The target was smoothelin-like protein 1 from Thoracicalcarea, possibly a single domain of it: MLFWVQCRLRDYKTIKVENFSTSWADGMAFCALIHHFFPDAFDFNKLDPRNRRYNFDLAFRTADQRAGIFPLLDADDMVSMEKPDWKSVFAYIQSIYAVLK

The starting binder was a nanobody (VHH): QVQLVESGGGLVQAGGSLRLSCTASGYSGSIHQMAWYRQAPGKERELVAAINILGITKYADSVKGRFTISRDNTKNTVSLQMDSLKPEDTAVYYCNARGYRRETRPLLDFWGQGTQVTVSS

The site comprised the target's helical residues F37, D64 to A67, A91, Q94, S95 and A98 to L100, together with its loop residues F38, G68, F70 to L72 and K101. Residues are numbered sequentially along each chain, not by an antibody scheme. All structures and binding outcomes here were computed by a model, and none was measured at the bench. The starting nanobody, which served as the first running best, could not be placed on the target with confidence.

The first design made the replacement N96Y at the base of the binder's CDR3 and was predicted to be harmful. Neither the asparagine nor the larger tyrosine version had a reliable position on the target, so contacts could not explain the difference. N96 stayed.

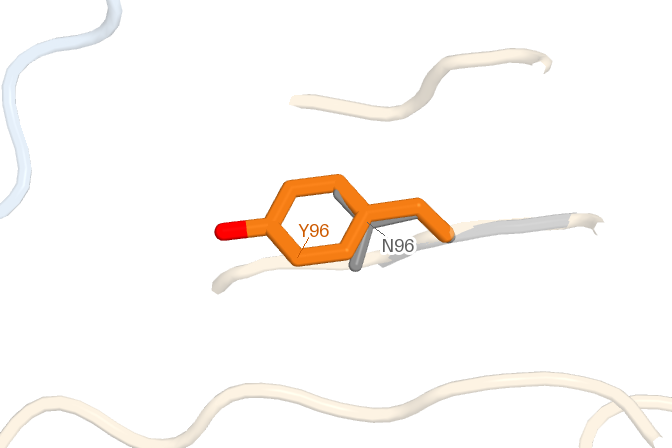
Binder replacement N96Y, with the old binder overlaid on the new pose, the old side chain gray and the new one orange; target residues, blue in these close-ups, are too distant to be drawn. These views use one predicted model apiece and draw its polar contacts as dashes; some don't hold up in repeat predictions, and the text doesn't count them.

Combining I56F in CDR2 with D109E in CDR3 was expected to enhance affinity. The nanobody now took up a defined position, with F56 resting against the target's L72 and A91, while E109 made no lasting contact. A phenyl ring suits such nonpolar neighbors, which made F56 the likelier contributor, although the two replacements were not tested apart. Both entered the running best.

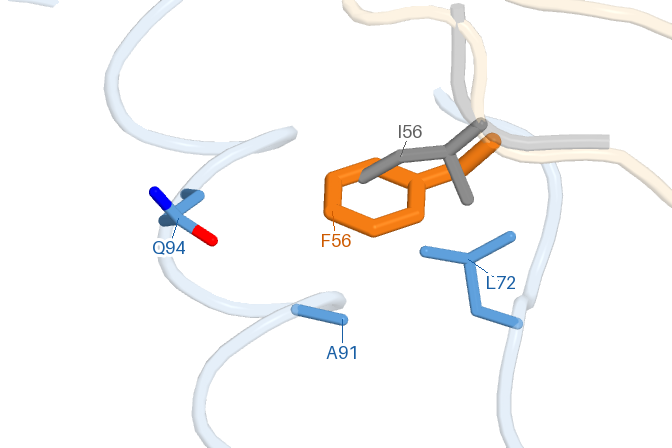
Binder replacement I56F beside target residues L72, A91 and Q94.

With L54W in CDR2, the nanobody was far less likely to bind, by the model. The leucine had lain against Q94 and A98 on a target helix, and with tryptophan the complex became uncertain. The rigid double ring may have been too large for that spot. L54 was retained.

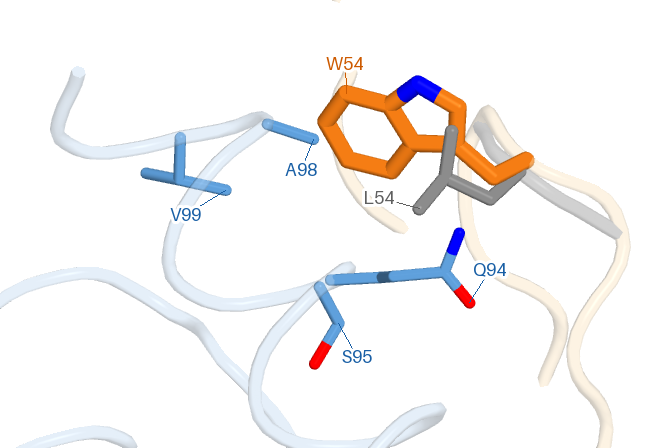
Binder replacement L54W, overlaid on the earlier pose, with target residues Q94, S95, A98 and V99.

The CDR3 replacement R102N was expected to reduce affinity. The arginine had formed a hydrogen bond to the backbone of the target's K101, whereas the variant had no dependable binding position. Asparagine can also form hydrogen bonds, but it was probably too short to reach this partner, and the running best kept R102.

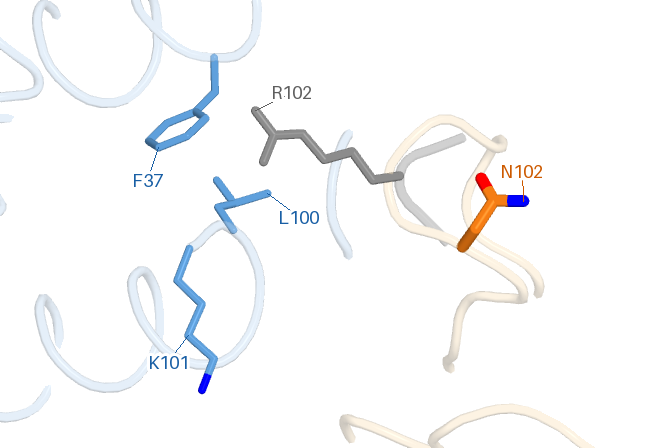
Binder replacement R102N, overlaid on the earlier pose, with target residues F37, L100 and K101.

F56W in CDR2 and L107H in CDR3 were together predicted to be harmful. F56 had covered the target's L72 and A91, and L107 had sat against its G68; afterward the model could not settle on an arrangement. Either the larger ring at 56 or the more polar side chain at 107 could have disturbed these close fits. Neither was adopted.

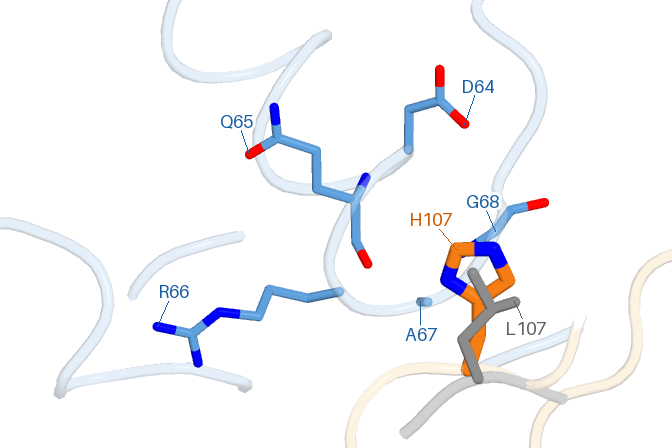
Binder replacement L107H near target residues D64, Q65, R66, A67 and G68.

In CDR1, I31L made the nanobody more likely to bind, by the model. Neither residue touched the target consistently, so the contacts left the gain unexplained. Leucine is an isomer of isoleucine that branches farther from the backbone, and it may have altered how the loop sat. L31 joined the running best.

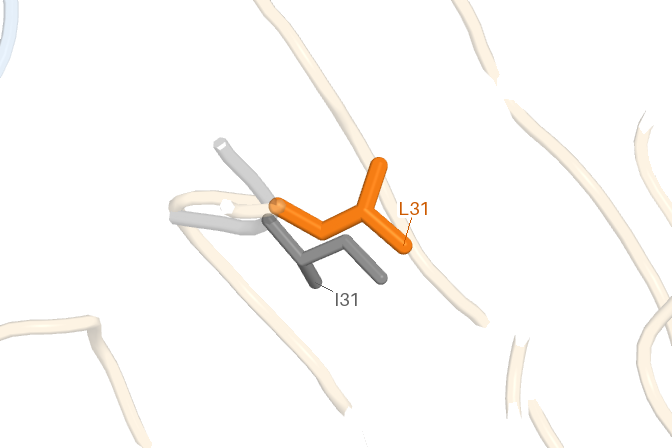
Binder replacement I31L, with no target residue near enough to be drawn.

Another design introduced L54Y, which was expected to reduce affinity sharply. The leucine's fit against the target's Q94 and A98 again gave way to an uncertain complex. Tyrosine and tryptophan both put a broad, flat ring in place of a compact branched chain, suggesting that shape mattered here. The running best was unchanged.

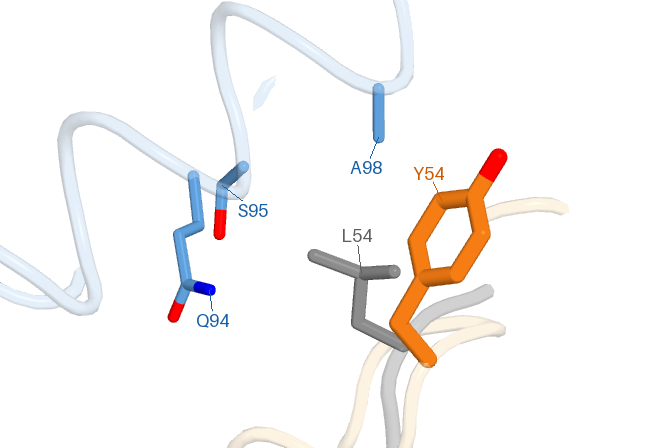
Binder replacement L54Y beside target residues Q94, S95 and A98.

Pairing I53V in CDR2 with R98D in CDR3 was predicted to be very harmful. I53 had only grazed the target's A98, but R98 had formed a salt bridge with D64 and lain against G68. The variant could not be positioned reliably. Putting a negative charge opposite D64 was the more plausible cause, though a contribution from the smaller valine could not be excluded. Both replacements were dropped.

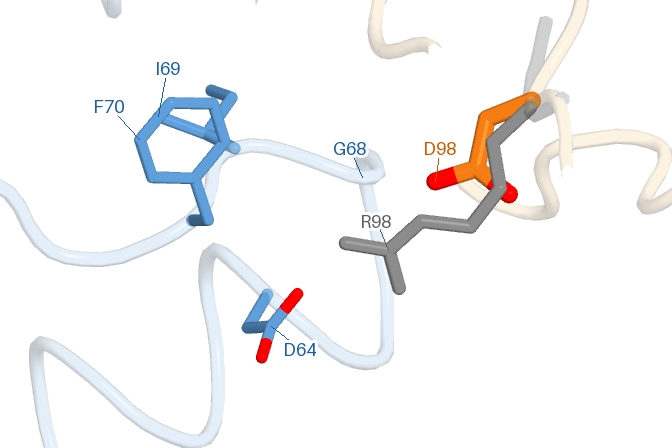
Binder replacement R98D, overlaid on the earlier pose, with target residues D64, G68, I69 and F70.

G99D, in CDR3, was predicted to be helpful. Neither glycine nor aspartate held a steady contact with the target, but elsewhere the binder's Q33 gained a hydrogen bond to the backbone of the target's F70. Glycine is unusually flexible, so replacing it may have restrained the loop and subtly adjusted the interface. D99 was carried forward.

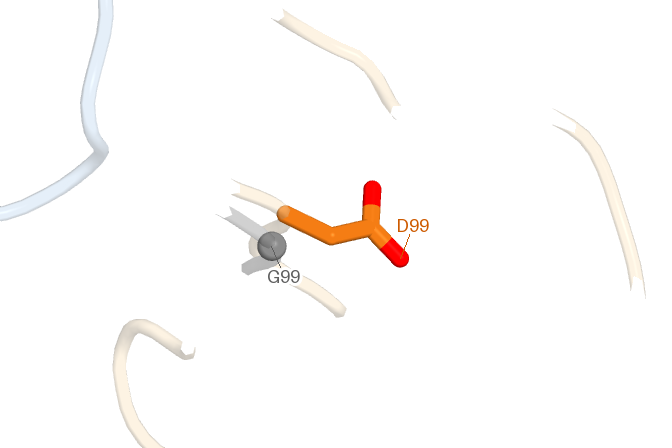
Binder replacement G99D, with no target residue within drawing distance.

A design carrying A50V and F56D, both in CDR2, was much less likely to bind, by the model. A50 had touched the target's F70, and F56 its L72 and A91, but the variant found no convincing placement. Valine may have crowded F70, and aspartate would be costly to bury against nonpolar groups. Their effects could not be separated, and both were set aside.

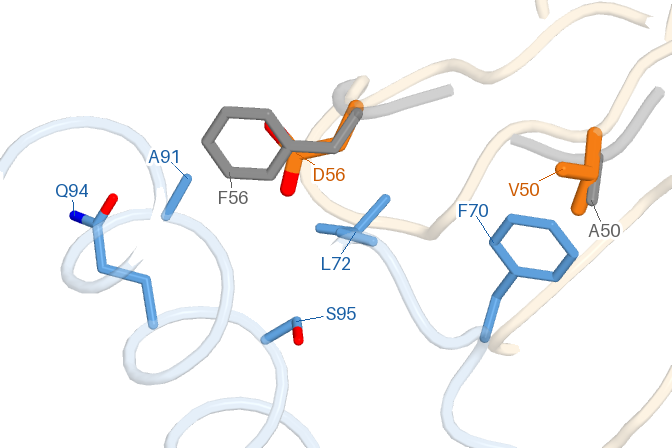
Binder replacements F56D and A50V with target residues F70, L72, A91, Q94 and S95.

The CDR2 pair F56Y and K58Q was expected to reduce affinity greatly. Beforehand, F56 had met the target's L72 and A91 while K58 lay against F70; afterward the binding position was in doubt. Tyrosine added a hydroxyl at a nonpolar contact, and glutamine removed a positive charge and shortened the hydrocarbon stretch available to the F70 ring. Either could have been responsible, so F56 and K58 both remained.

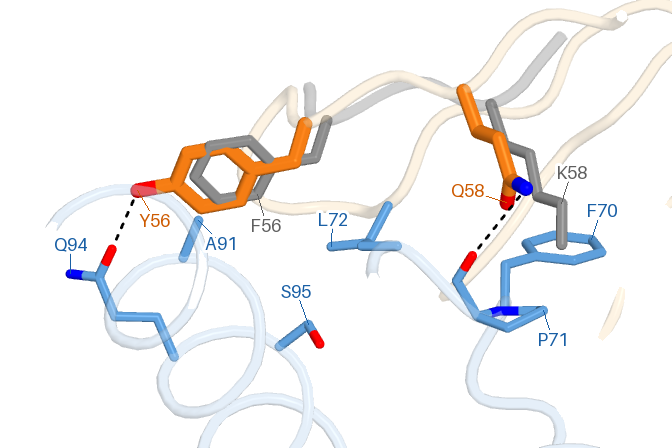
Binder replacements F56Y and K58Q with target residues F70, P71, L72, A91, Q94 and S95.

A large loss of affinity was predicted for L54K. With lysine in place of the leucine that had rested on the target's Q94 and A98, the nanobody no longer docked reliably. Lysine is slender and charged, so ring bulk could not account for every loss at this position. The three variants together suggested a need for a side chain both compact and nonpolar, and L54 stayed.

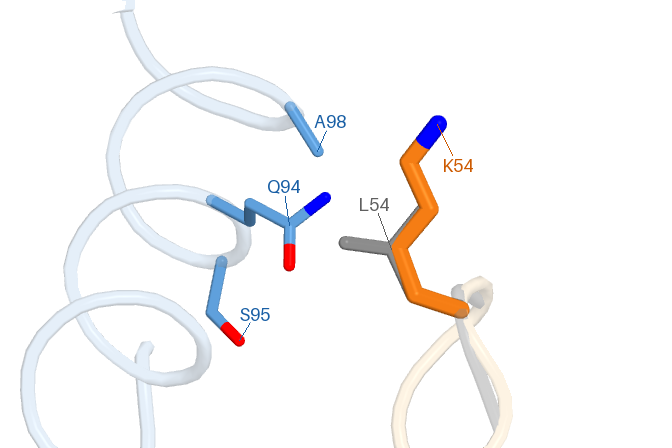
Binder replacement L54K, overlaid on the earlier pose, with target residues Q94, S95 and A98.

N52F, also in CDR2, was predicted to be strongly harmful. The asparagine had both nestled against the target's F70 and formed a hydrogen bond with S95, and the variant lacked a well-defined complex. Phenylalanine might seem a natural partner for F70, but it could not supply that hydrogen bond and probably needed more room than was available. N52 was kept.

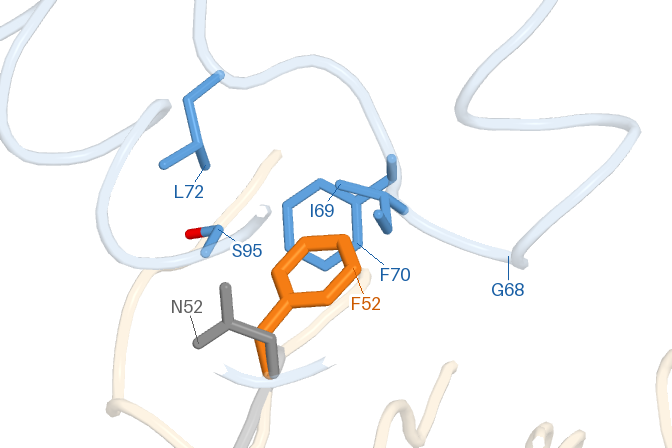
Binder replacement N52F, overlaid on the earlier pose, with target residues G68, I69, F70, L72 and S95.

By the model, E103L in CDR3 left the nanobody far less likely to bind. The glutamate had made no persistent contact with the target, yet the leucine variant could not be confidently placed. The contacts did not explain this, although losing the charge might have changed the conformation of an arginine-rich loop. The running best retained E103.

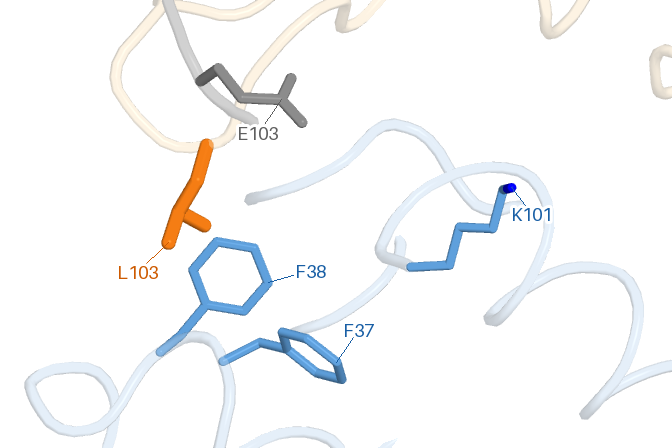
Binder replacement E103L, overlaid on the earlier pose, with target residues F37, F38 and K101.

The CDR1 replacement Q33S was expected to enhance affinity greatly. Glutamine had lain against the target's F70 and formed a hydrogen bond to its backbone. Serine kept the contact with F70 without that bond, and the binder's L107 gained a contact with the target's R66. The smaller side chain may have let the surfaces settle together more closely, outweighing the lost hydrogen bond. This design became the running best.

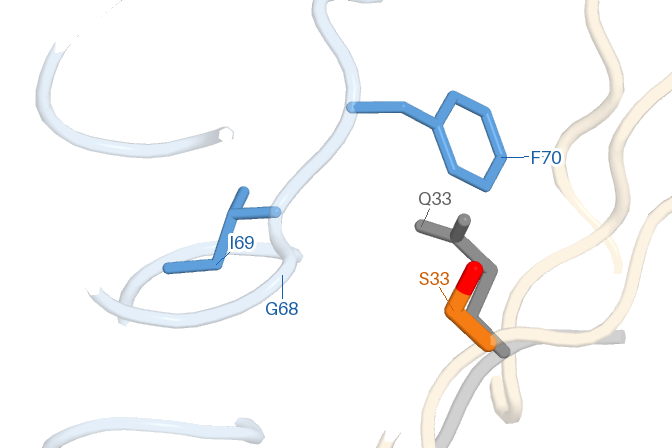
Binder replacement Q33S beside target residues G68, I69 and F70.

At the neighboring position, H32G was predicted to be very harmful. The histidine ring had leaned on the target's V99, and with glycine the placement of the nanobody became unreliable. Removing the side chain presumably left V99 uncovered and may also have loosened CDR1. H32 was retained.

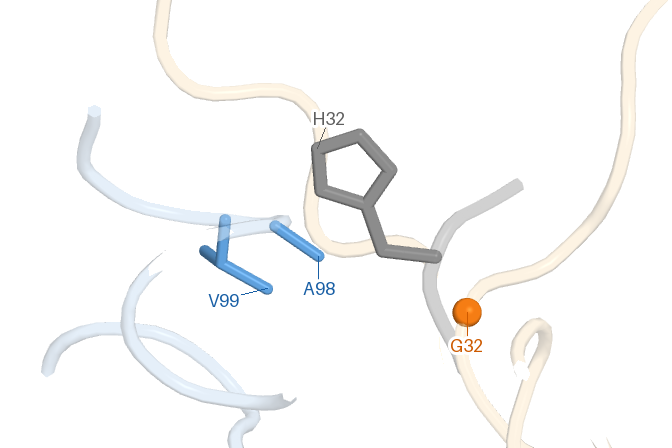
Binder replacement H32G beside target residues A98 and V99.

The best design overall therefore carried I31L, Q33S, I56F, G99D and D109E. It had a confidently modelled interface and was predicted to be far more likely to bind than the starting nanobody. Its sequence was: QVQLVESGGGLVQAGGSLRLSCTASGYSGSLHSMAWYRQAPGKERELVAAINILGFTKYADSVKGRFTISRDNTKNTVSLQMDSLKPEDTAVYYCNARDYRRETRPLLEFWGQGTQVTVSS

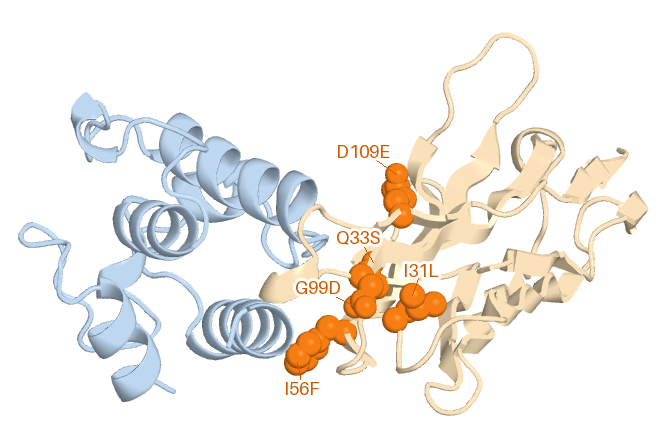
The whole final complex, with the target pale blue, the binder pale orange and the side chains that differ from the start shown as orange spheres.

The predictions favored a binder that fitted closely around the target's F70, using small side chains at 33 and 50, the long chain of K58, and N52, which also formed a hydrogen bond with the target's S95. Along the neighboring surface they favored the binder's compact, nonpolar L54 against Q94 and A98, its H32 ring against V99, and its F56 against L72 and A91. The evidence for positions 50, 56 and 58 came only from paired replacements.

CDR3 covered the rest of the modelled site. Its positively charged R98 paired with the target's D64 and bonded to that residue's backbone, while L107 lay along R66, A67 and G68. The long R102 side chain ended up against the target's F37. The binder's aromatic Y100 contacted F38, A67, V99 and L100, although it was never varied.

The predictions argued against aromatic rings or lysine at binder position 54, a bulky nonpolar group at 52, and loss of side-chain reach at 32 or 102. Less certainly, they disfavored a negative charge at 98 and larger or more polar residues at 56. Positions without steady target contacts also mattered, with L31, D99 and E103 each preferred over the alternative tried.